The target is a toxin from Chromatiaceae: MIYRLSVQAEADLAEIWVYSAEQWNLEQADRYIDALLSRFEWLCENLLLWKPRPEITEGLYSYPQQSHVIYFRAQGDPPGLIEIVRVLHGRMEPARHL

Our starting binder is a nanobody, numbered sequentially along its chain: QVQLQESGGGLVQPGGSLRLSCIASGRTSSPKVYGWFRQVPGKERTFVSGISLSDDSTYYVNSVKGRFTISRDRAKNTVYLQMNSLKPEDTAVYYCAAYQFSASQRYWGQGTQVTVSS

Structure prediction before any mutation:
């Protein structure tokens, strides 16, 4: 199984990277993003640990990582791909941004 | 892979303007964020400006807001930094960077010197 980033998720990662580089430094920003990217790969291998979020929208899953929450959905039957839909700060209301 | 080439640096007087260019070449359409960083000798590279090619969102460090404008030309695979109202504090080597999130790959140019002096 592989993952793909949505347009919105790519923008979310860019904002996280830029914000982190401005607030901290380039090294810490890269490390924070690399941890998120590694988690996306981990999710491809650990389907049983996905948290369903049907109360937000049908077929959506989430997983917390650092100060953010990863929102994603599976594609295919059986699943061959996950799409990272958004990466939102844990303080944000997912329904308002999905 | 991806190669980044900066151009447009030089010597200008305070209050002057320069336009930096970053041309991306190589076989990839993957990098979705580009940024400009600058470095003064003995210090780390620091963020100046960035652009997300996914939605064209732009970002600036506070010290350059209102003076610098980042933009891109999709057809030429080029990202620009228009620098107006230049100050001596803007003197640095300016680096273009690109980040390909899906491959966890970062690319850097060789840098272009910007010197703001009387």
């Amino acid at each position: 199984m592989i993952y793909r980033l949505s347009v919105q998720a790519e923008a979310d990662l860019a904002e996280i990277w830029v914000y982190s580089a401005e607030q901290w430094n380039l090294e810490q920003a890269d490390r924070y993003i690399d941890a998120l990217l590694s988690r996306f790969e981990w999710l491809c291998e650990n389907l049983l640990l996905w948290k369903p979020r049907p109360e937000i929208t049908e077929g959506l899953y989430s997983y917390p990582q650092q100060s953010h929450v990863i929102y994603f959905r599976a594609q295919g039957d059986p699943p061959g791909l996950i799409e990272i839909v958004r990466v939102l700060h844990g303080r944000m209301e997912p329904a308002r941004h999905l | 892979q991806v190669q980044l080439q900066e151009s447009g640096g030089g010597l200008v007087q305070p209050g002057g303007s320069l336009r930096l260019s970053c041309i991306a070449s190589g076989r990839t359409s993957s990098p979705k964020v580009y940024g400009w960083f600058r470095q003064v000798p003995g210090k780390e590279r620091t963020f100046v400006s960035g652009i997300s090619l996914s939605d064209d969102s732009t970002y600036y460090v506070n010290s350059v807001k209102g003076r610098f404008t980042i933009s891109r030309d999709r057809a030429k695979n080029t990202v620009y930094l228009q620098m107006n109202s230049l100050k001596p504090e803007d003197t640095a080597v300016y680096y273009c960077a690109a980040y390909q999130f899906s491959a966890s790959q970062r690319y850097w140019g060789q840098g272009t010197q910007v010197t703001v002096s009387s």

The structures and binding effects we discuss are all inferred by computation, not observed in experiments.

## Design 1

Val33Tyr, Tyr59Arg, Ser102Asn and Ser104Arg: no predicted change in affinity from the starting binder, which remains our reference. In CDR2, Arg59 trades packing on target Glu15 for salt bridges to Glu15 and Glu22, while in CDR3, Arg104 leaves target Asp34 for Leu37, Ser38 and Glu41. But binder Lys32 and Ser54 let go of target Glu10, so gains and losses may cancel.

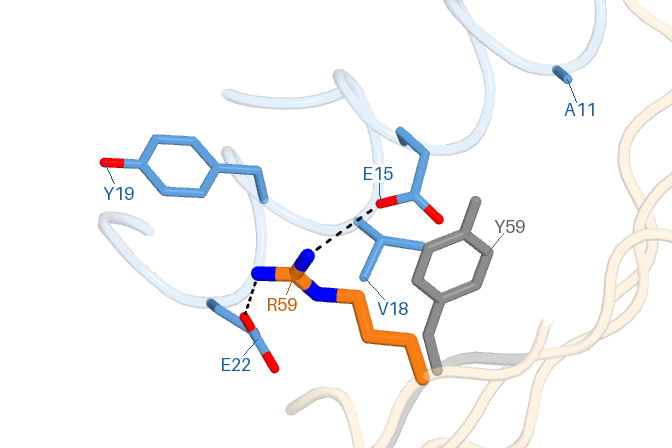
Tyr59Arg near target Glu15, Val18 and Glu22, with the old side chain gray, the new one orange and target residues blue. Throughout, dashed lines are the polar contacts of just the one model drawn; some don't hold up in repeat predictions, and the text doesn't count them.

## Design 2

Modeling suggests that with Tyr99Arg, Phe101Tyr and Arg106Leu, the binder loses much of its affinity. In the reference, these CDR3 positions cover a helical patch of the target: Tyr99 lies against Trp17 and Ile33, Phe101 against Leu13, Ala14 and Ile33, and Arg106 pairs with Asp30 and Asp34. The variant has no reliable placement, so we cannot single out a cause.

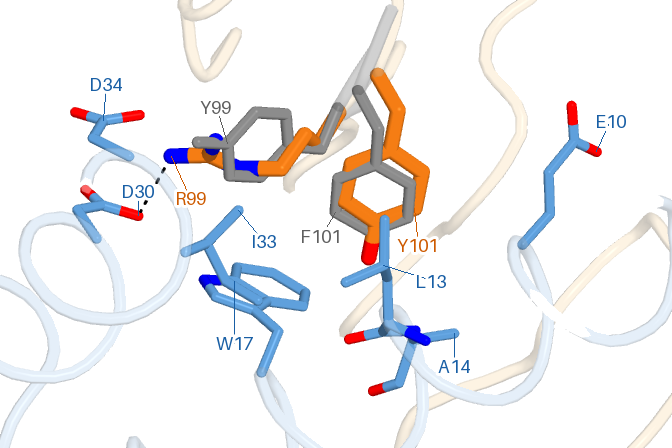
Phe101Tyr and Tyr99Arg with target Leu13, Trp17, Ile33 and Asp34.

## Design 3

Against the reference, the Ser52Asp, Tyr99Arg, Ala103Val and Arg106Tyr variant loses heavily on predicted affinity. Again the model cannot settle on a complex. Both this design and the previous one change binder position 99 while removing Arg106, so their effects remain entangled.

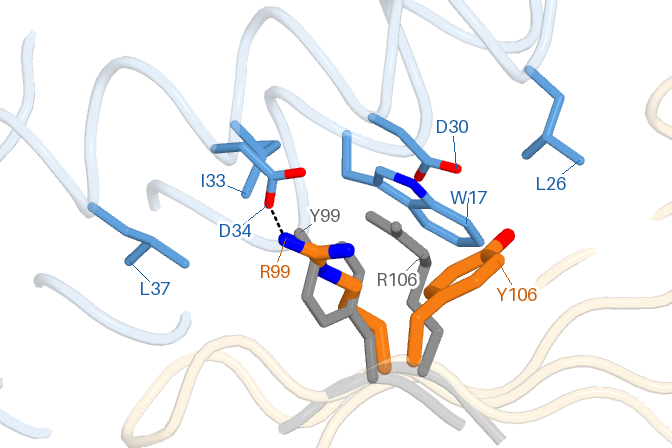
Tyr99Arg and Arg106Tyr with target Trp17, Asp30 and Asp34.

## Design 4

Ser57Asn alone: a predicted improvement, and our new reference. Neither side chain at this CDR2 position makes steady contact with the target. Elsewhere, binder Phe37 and Ser54 gain packing on target Ala21 and Ala11, while hydrogen bonds to target Glu10 and Asp34 disappear. The contacts offer no clear explanation.

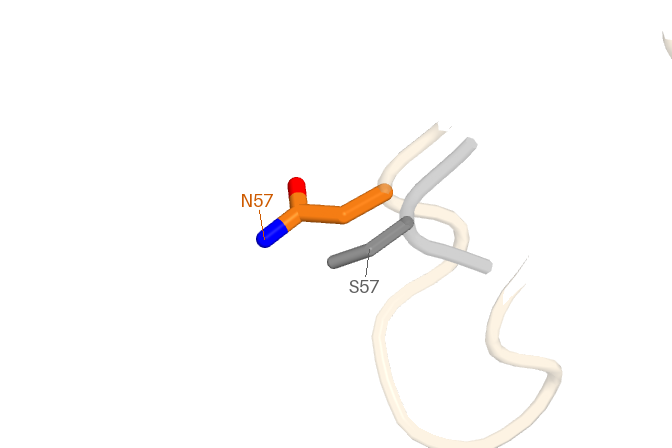
Ser57Asn, with no target residue close enough to be drawn.

## Design 5

With Ser54His, Tyr99Val and Phe101Ile, modeling suggests a large loss of affinity. His54 reaches target Val7 and Gln8, but both smaller CDR3 side chains lose target Ile33, and Val99 cannot keep tyrosine's hydrogen bond to Asp34. The binder's framework also slips off target Ala21. Poorer coverage of the hydrophobic patch is a plausible cause.

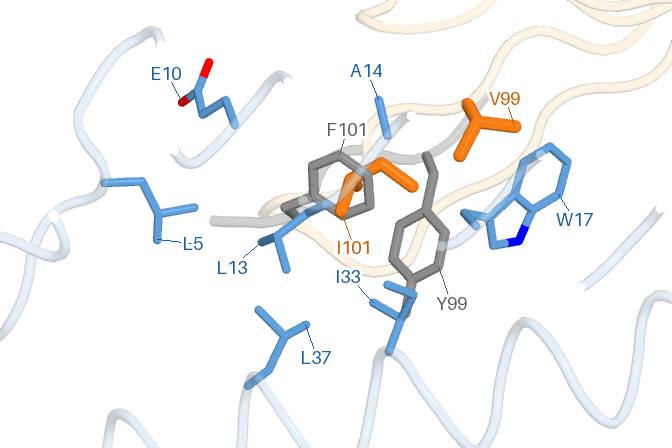
Phe101Ile and Tyr99Val with target Leu13, Ala14, Trp17 and Ile33.

## Design 6

The Ser52Thr, Tyr99Asp, Ser104Ala and Arg106Thr variant loses to the reference on predicted affinity. Binder Asp99 gives up packing on target Trp17 and Ile33 and puts a negative charge near Asp30. Thr106 hydrogen-bonds to that aspartate but cannot replace arginine's salt bridges. An acid seems poorly suited to this already acidic surface.

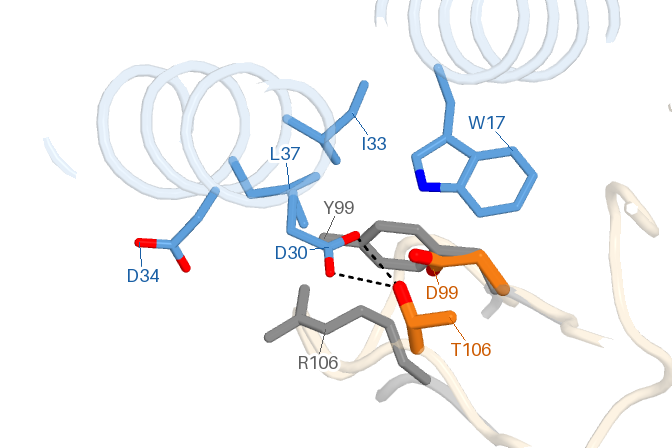
Tyr99Asp and Arg106Thr with target Trp17, Asp30 and Asp34.

## Design 7

Ser54Arg, Tyr59Asn, Phe101Tyr and Ser104Arg: a predicted regression. The new binder arginines find partners, Arg54 with target Glu10 and Arg104 with Asp34 and Glu41, and Tyr101 still packs on Leu13 and Ile33. However, binder Tyr99 and Arg106 lose their bonds to target Asp34, and binder Asp55 approaches the like-charged target Glu15. New salt bridges may simply be displacing useful contacts.

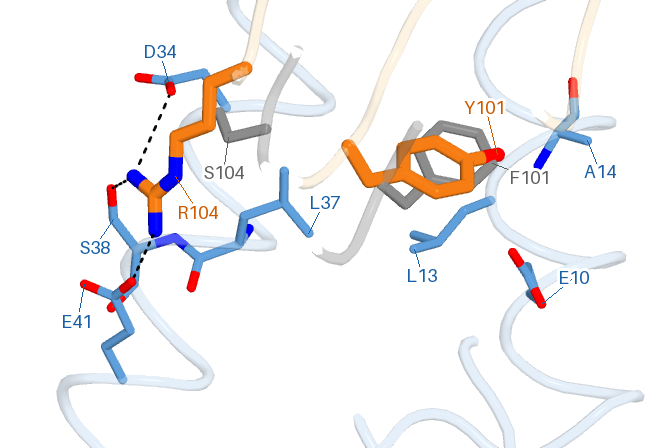
Phe101Tyr and Ser104Arg with target Leu13, Asp34, Leu37 and Glu41.

## Design 8

Modeling suggests that Lys32Tyr, by itself, costs the binder much of its affinity. This CDR1 lysine rests against target Glu10, and with tyrosine there, no dependable complex emerges. A flexible, positive side chain probably suits the glutamate better than a bulky neutral ring.

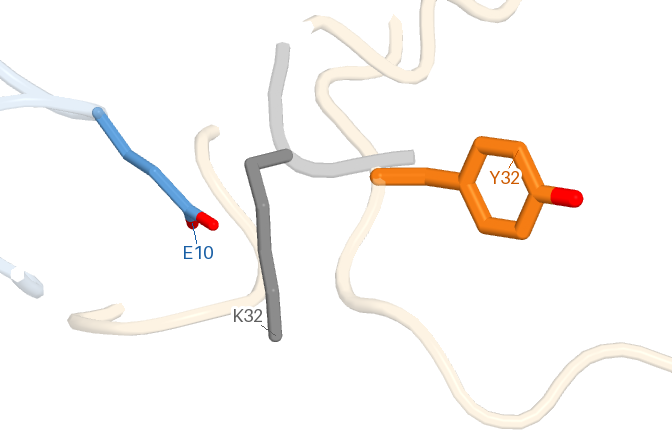
Lys32Tyr beside target Glu10.

## Design 9

Against the reference, the Tyr99Arg, Ala103Glu and Gln105Gly variant wins by a wide margin on predicted affinity, and all three substitutions carry forward. Binder Arg99 keeps tyrosine's packing on target Trp17 and Ile33 and forms salt bridges with Asp30 and Asp34, taking the latter over from binder Arg106. Binder Lys32 also gains a salt bridge to target Glu10.

Arginine's long stem and charged tip look well matched to this site. Yet Tyr99Arg also appears in designs 2 and 3, so its context matters. Glu103 and Gly105 only graze the target, but they may help reshape the loop.

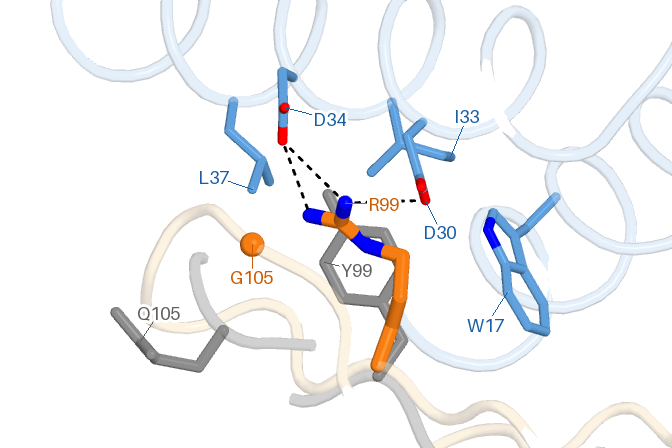
Tyr99Arg and Gln105Gly with target Trp17, Asp30, Ile33 and Asp34.

## Design 10

Gly35Gln, Ser52Lys, Ser54Tyr and Phe101Val: a large predicted regression. Three small binder residues near target Trp17, Ala11 and Ala14 grow, while the ring covering Leu13 and Ile33 is removed. Crowding or lost packing could be responsible, but without a trustworthy complex we cannot tell.

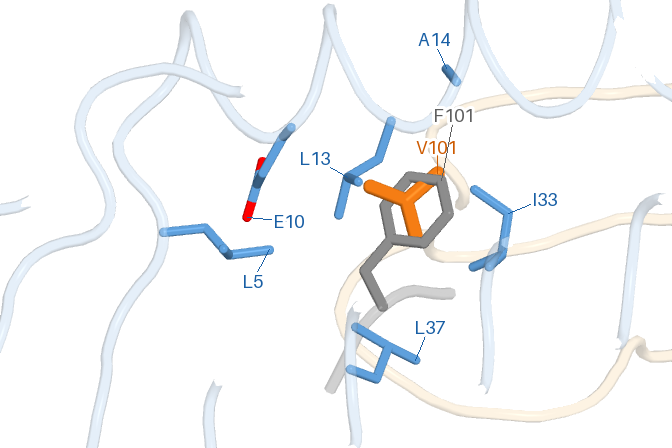
Phe101Val with target Leu13, Ala14 and Ile33.

## Design 11

With Pro31Leu, Ser54Ala, Gln100Ser and Arg106Ser, modeling suggests that the binder gains affinity, making this the reference. Ala54 loses a hydrogen bond but stays against target Glu10 and Ala11. Ser106 replaces a salt bridge to target Asp30 with side-chain and backbone hydrogen bonds, and binder Phe47 regains target Ala21. Leu31 and Ser100 make no lasting contact. With Arg99 serving both aspartates, a second arginine may be unnecessary.

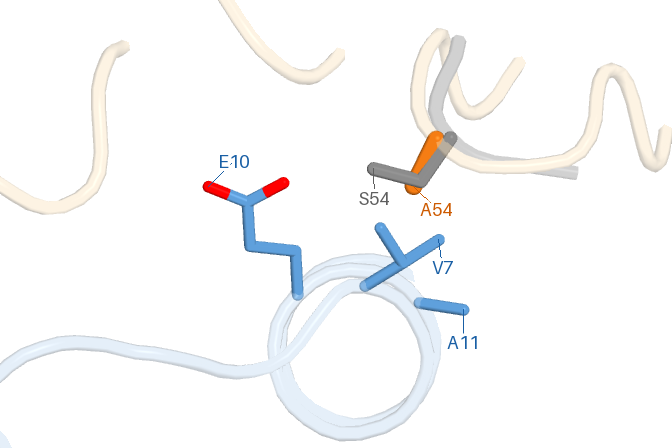
Ser54Ala with target Val7, Glu10 and Ala11.

## Design 12

The Phe101Thr variant loses to the reference on predicted affinity. Phenylalanine spans target Glu10, Leu13, Ala14 and Ile33, whereas threonine reaches only Leu5 and Leu13. Because this substitution comes alone, it is our clearest evidence that the ring's broad packing matters.

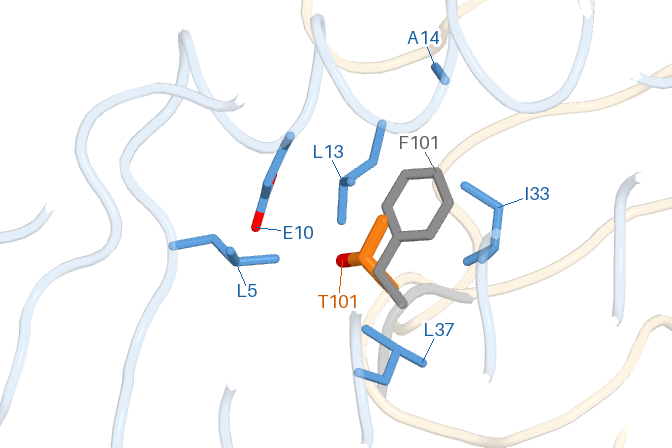
Phe101Thr with target Leu5, Leu13, Ala14 and Ile33.

## Design 13

Lys32Arg, Gly35Leu and Ser106Tyr: a steep predicted regression. Binder Arg32 keeps the salt bridge to target Glu10 but loses the packing, and Tyr106 still contacts Asp30 but loses the backbone hydrogen bond. Leu35 hardly meets the target, while binder Phe37 and Phe47 both leave Ala21. The added bulk may shift how the binder sits.

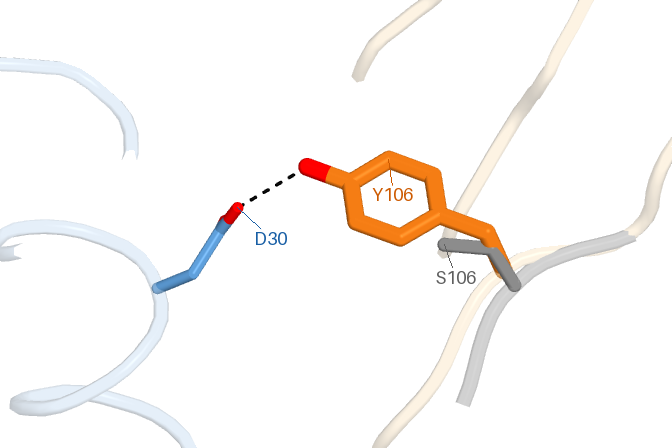
Ser106Tyr beside target Asp30, with the old binder laid onto the new pose.

## Design 14

Modeling suggests that with Leu31Pro, Glu103Ala, Gly105Gln and Ser106Arg, all returns to starting residues, the binder loses affinity. Arg106 restores its salt bridge to target Asp30, but the backbone hydrogen bonds from binder positions 105 and 106 to Asp34 and Asp30 vanish. Arg99 is still present, which suggests that small neighbors help by letting the loop's backbone approach these acids.

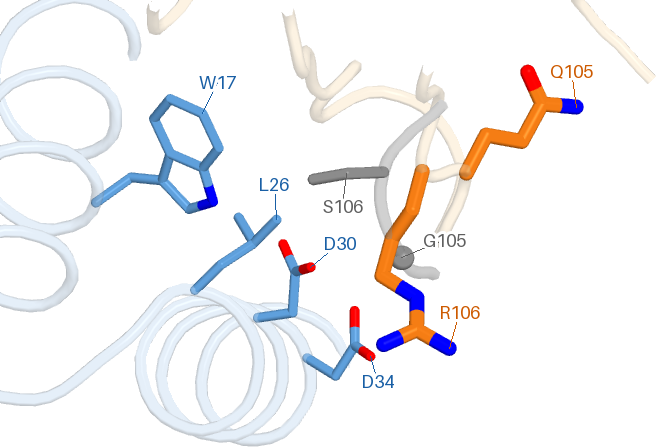
Ser106Arg and Gly105Gln with target Asp30 and Asp34.

## Design 15

Against the reference, the Gly35Asp, Phe101Ile and Ser106Thr variant loses heavily on predicted affinity. It puts a charge near target Trp17, removes the ring over Leu13 and Ile33, and adds a branch beside Asp30. No convincing complex forms in the model, so their individual effects are unknown.

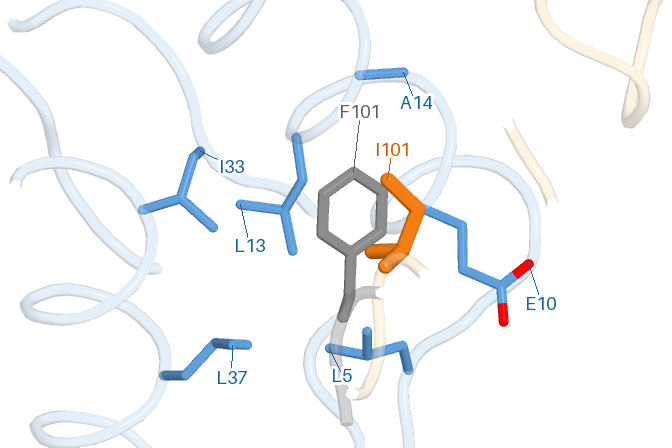
Phe101Ile with target Leu13, Ala14 and Ile33.

## Design 16

Ala54Asn: essentially no predicted change, so the reference stays. Asparagine hydrogen-bonds to target Glu10 and the backbone of Val7, but binder positions 54 and 55 both lose packing on Ala11. The exchange appears roughly even.

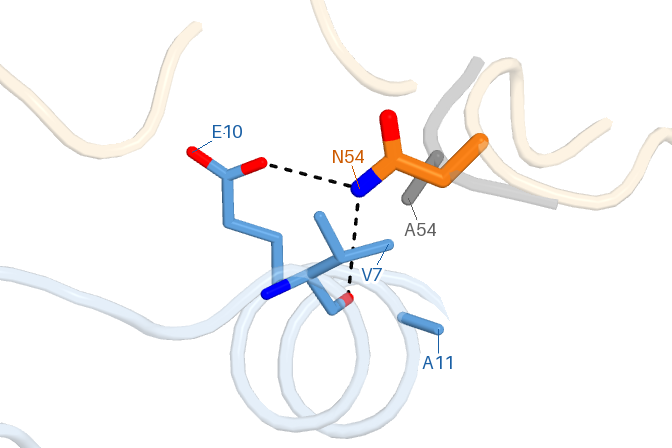
Ala54Asn with target Val7, Glu10 and Ala11.

## What the target wants

The best overall is design 11, predicted to bind far better than the start. It carries Pro31Leu, Ser54Ala, Ser57Asn, Tyr99Arg, Gln100Ser, Ala103Glu, Gln105Gly and Arg106Ser.

Its sequence is: QVQLQESGGGLVQPGGSLRLSCIASGRTSSLKVYGWFRQVPGKERTFVSGISLADDNTYYVNSVKGRFTISRDRAKNTVYLQMNSLKPEDTAVYYCAARSFSESGSYWGQGTQVTVSS

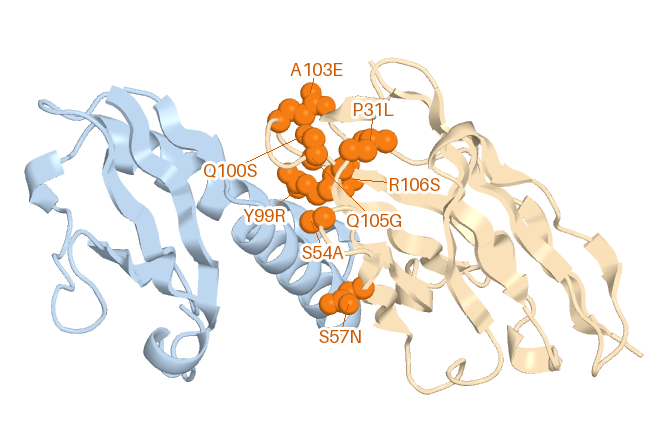
The final complex, with the target pale blue, the binder pale orange and side chains that differ from the start as orange spheres.

The predictions favor a binder that covers the target's hydrophobic helical face and meets the acids around it. Binder Phe101 spreads its ring across target Leu13, Ala14 and Ile33. Binder Val33, Phe37, Phe47, Tyr59 and Trp108 extend the packing over target Trp17, Val18, Ala21 and Leu26, although most of these positions go untested.

For the acids, the predictions favor binder Lys32 at target Glu10, and binder Arg99 lying across Trp17 and Ile33 to reach Asp30 and Asp34. Arg99 does best alongside small Gly105 and Ser106, whose backbones bond to the same aspartates. Position 54 accepts alanine or asparagine, and Asn57 is favored for reasons that remain unclear.

The predictions argue against tyrosine at binder position 32 and a small side chain at 101. Less firmly, since these substitutions come in groups, they disfavor valine or aspartate at 99, replacing Gly35, and adding salt bridges at the expense of existing contacts.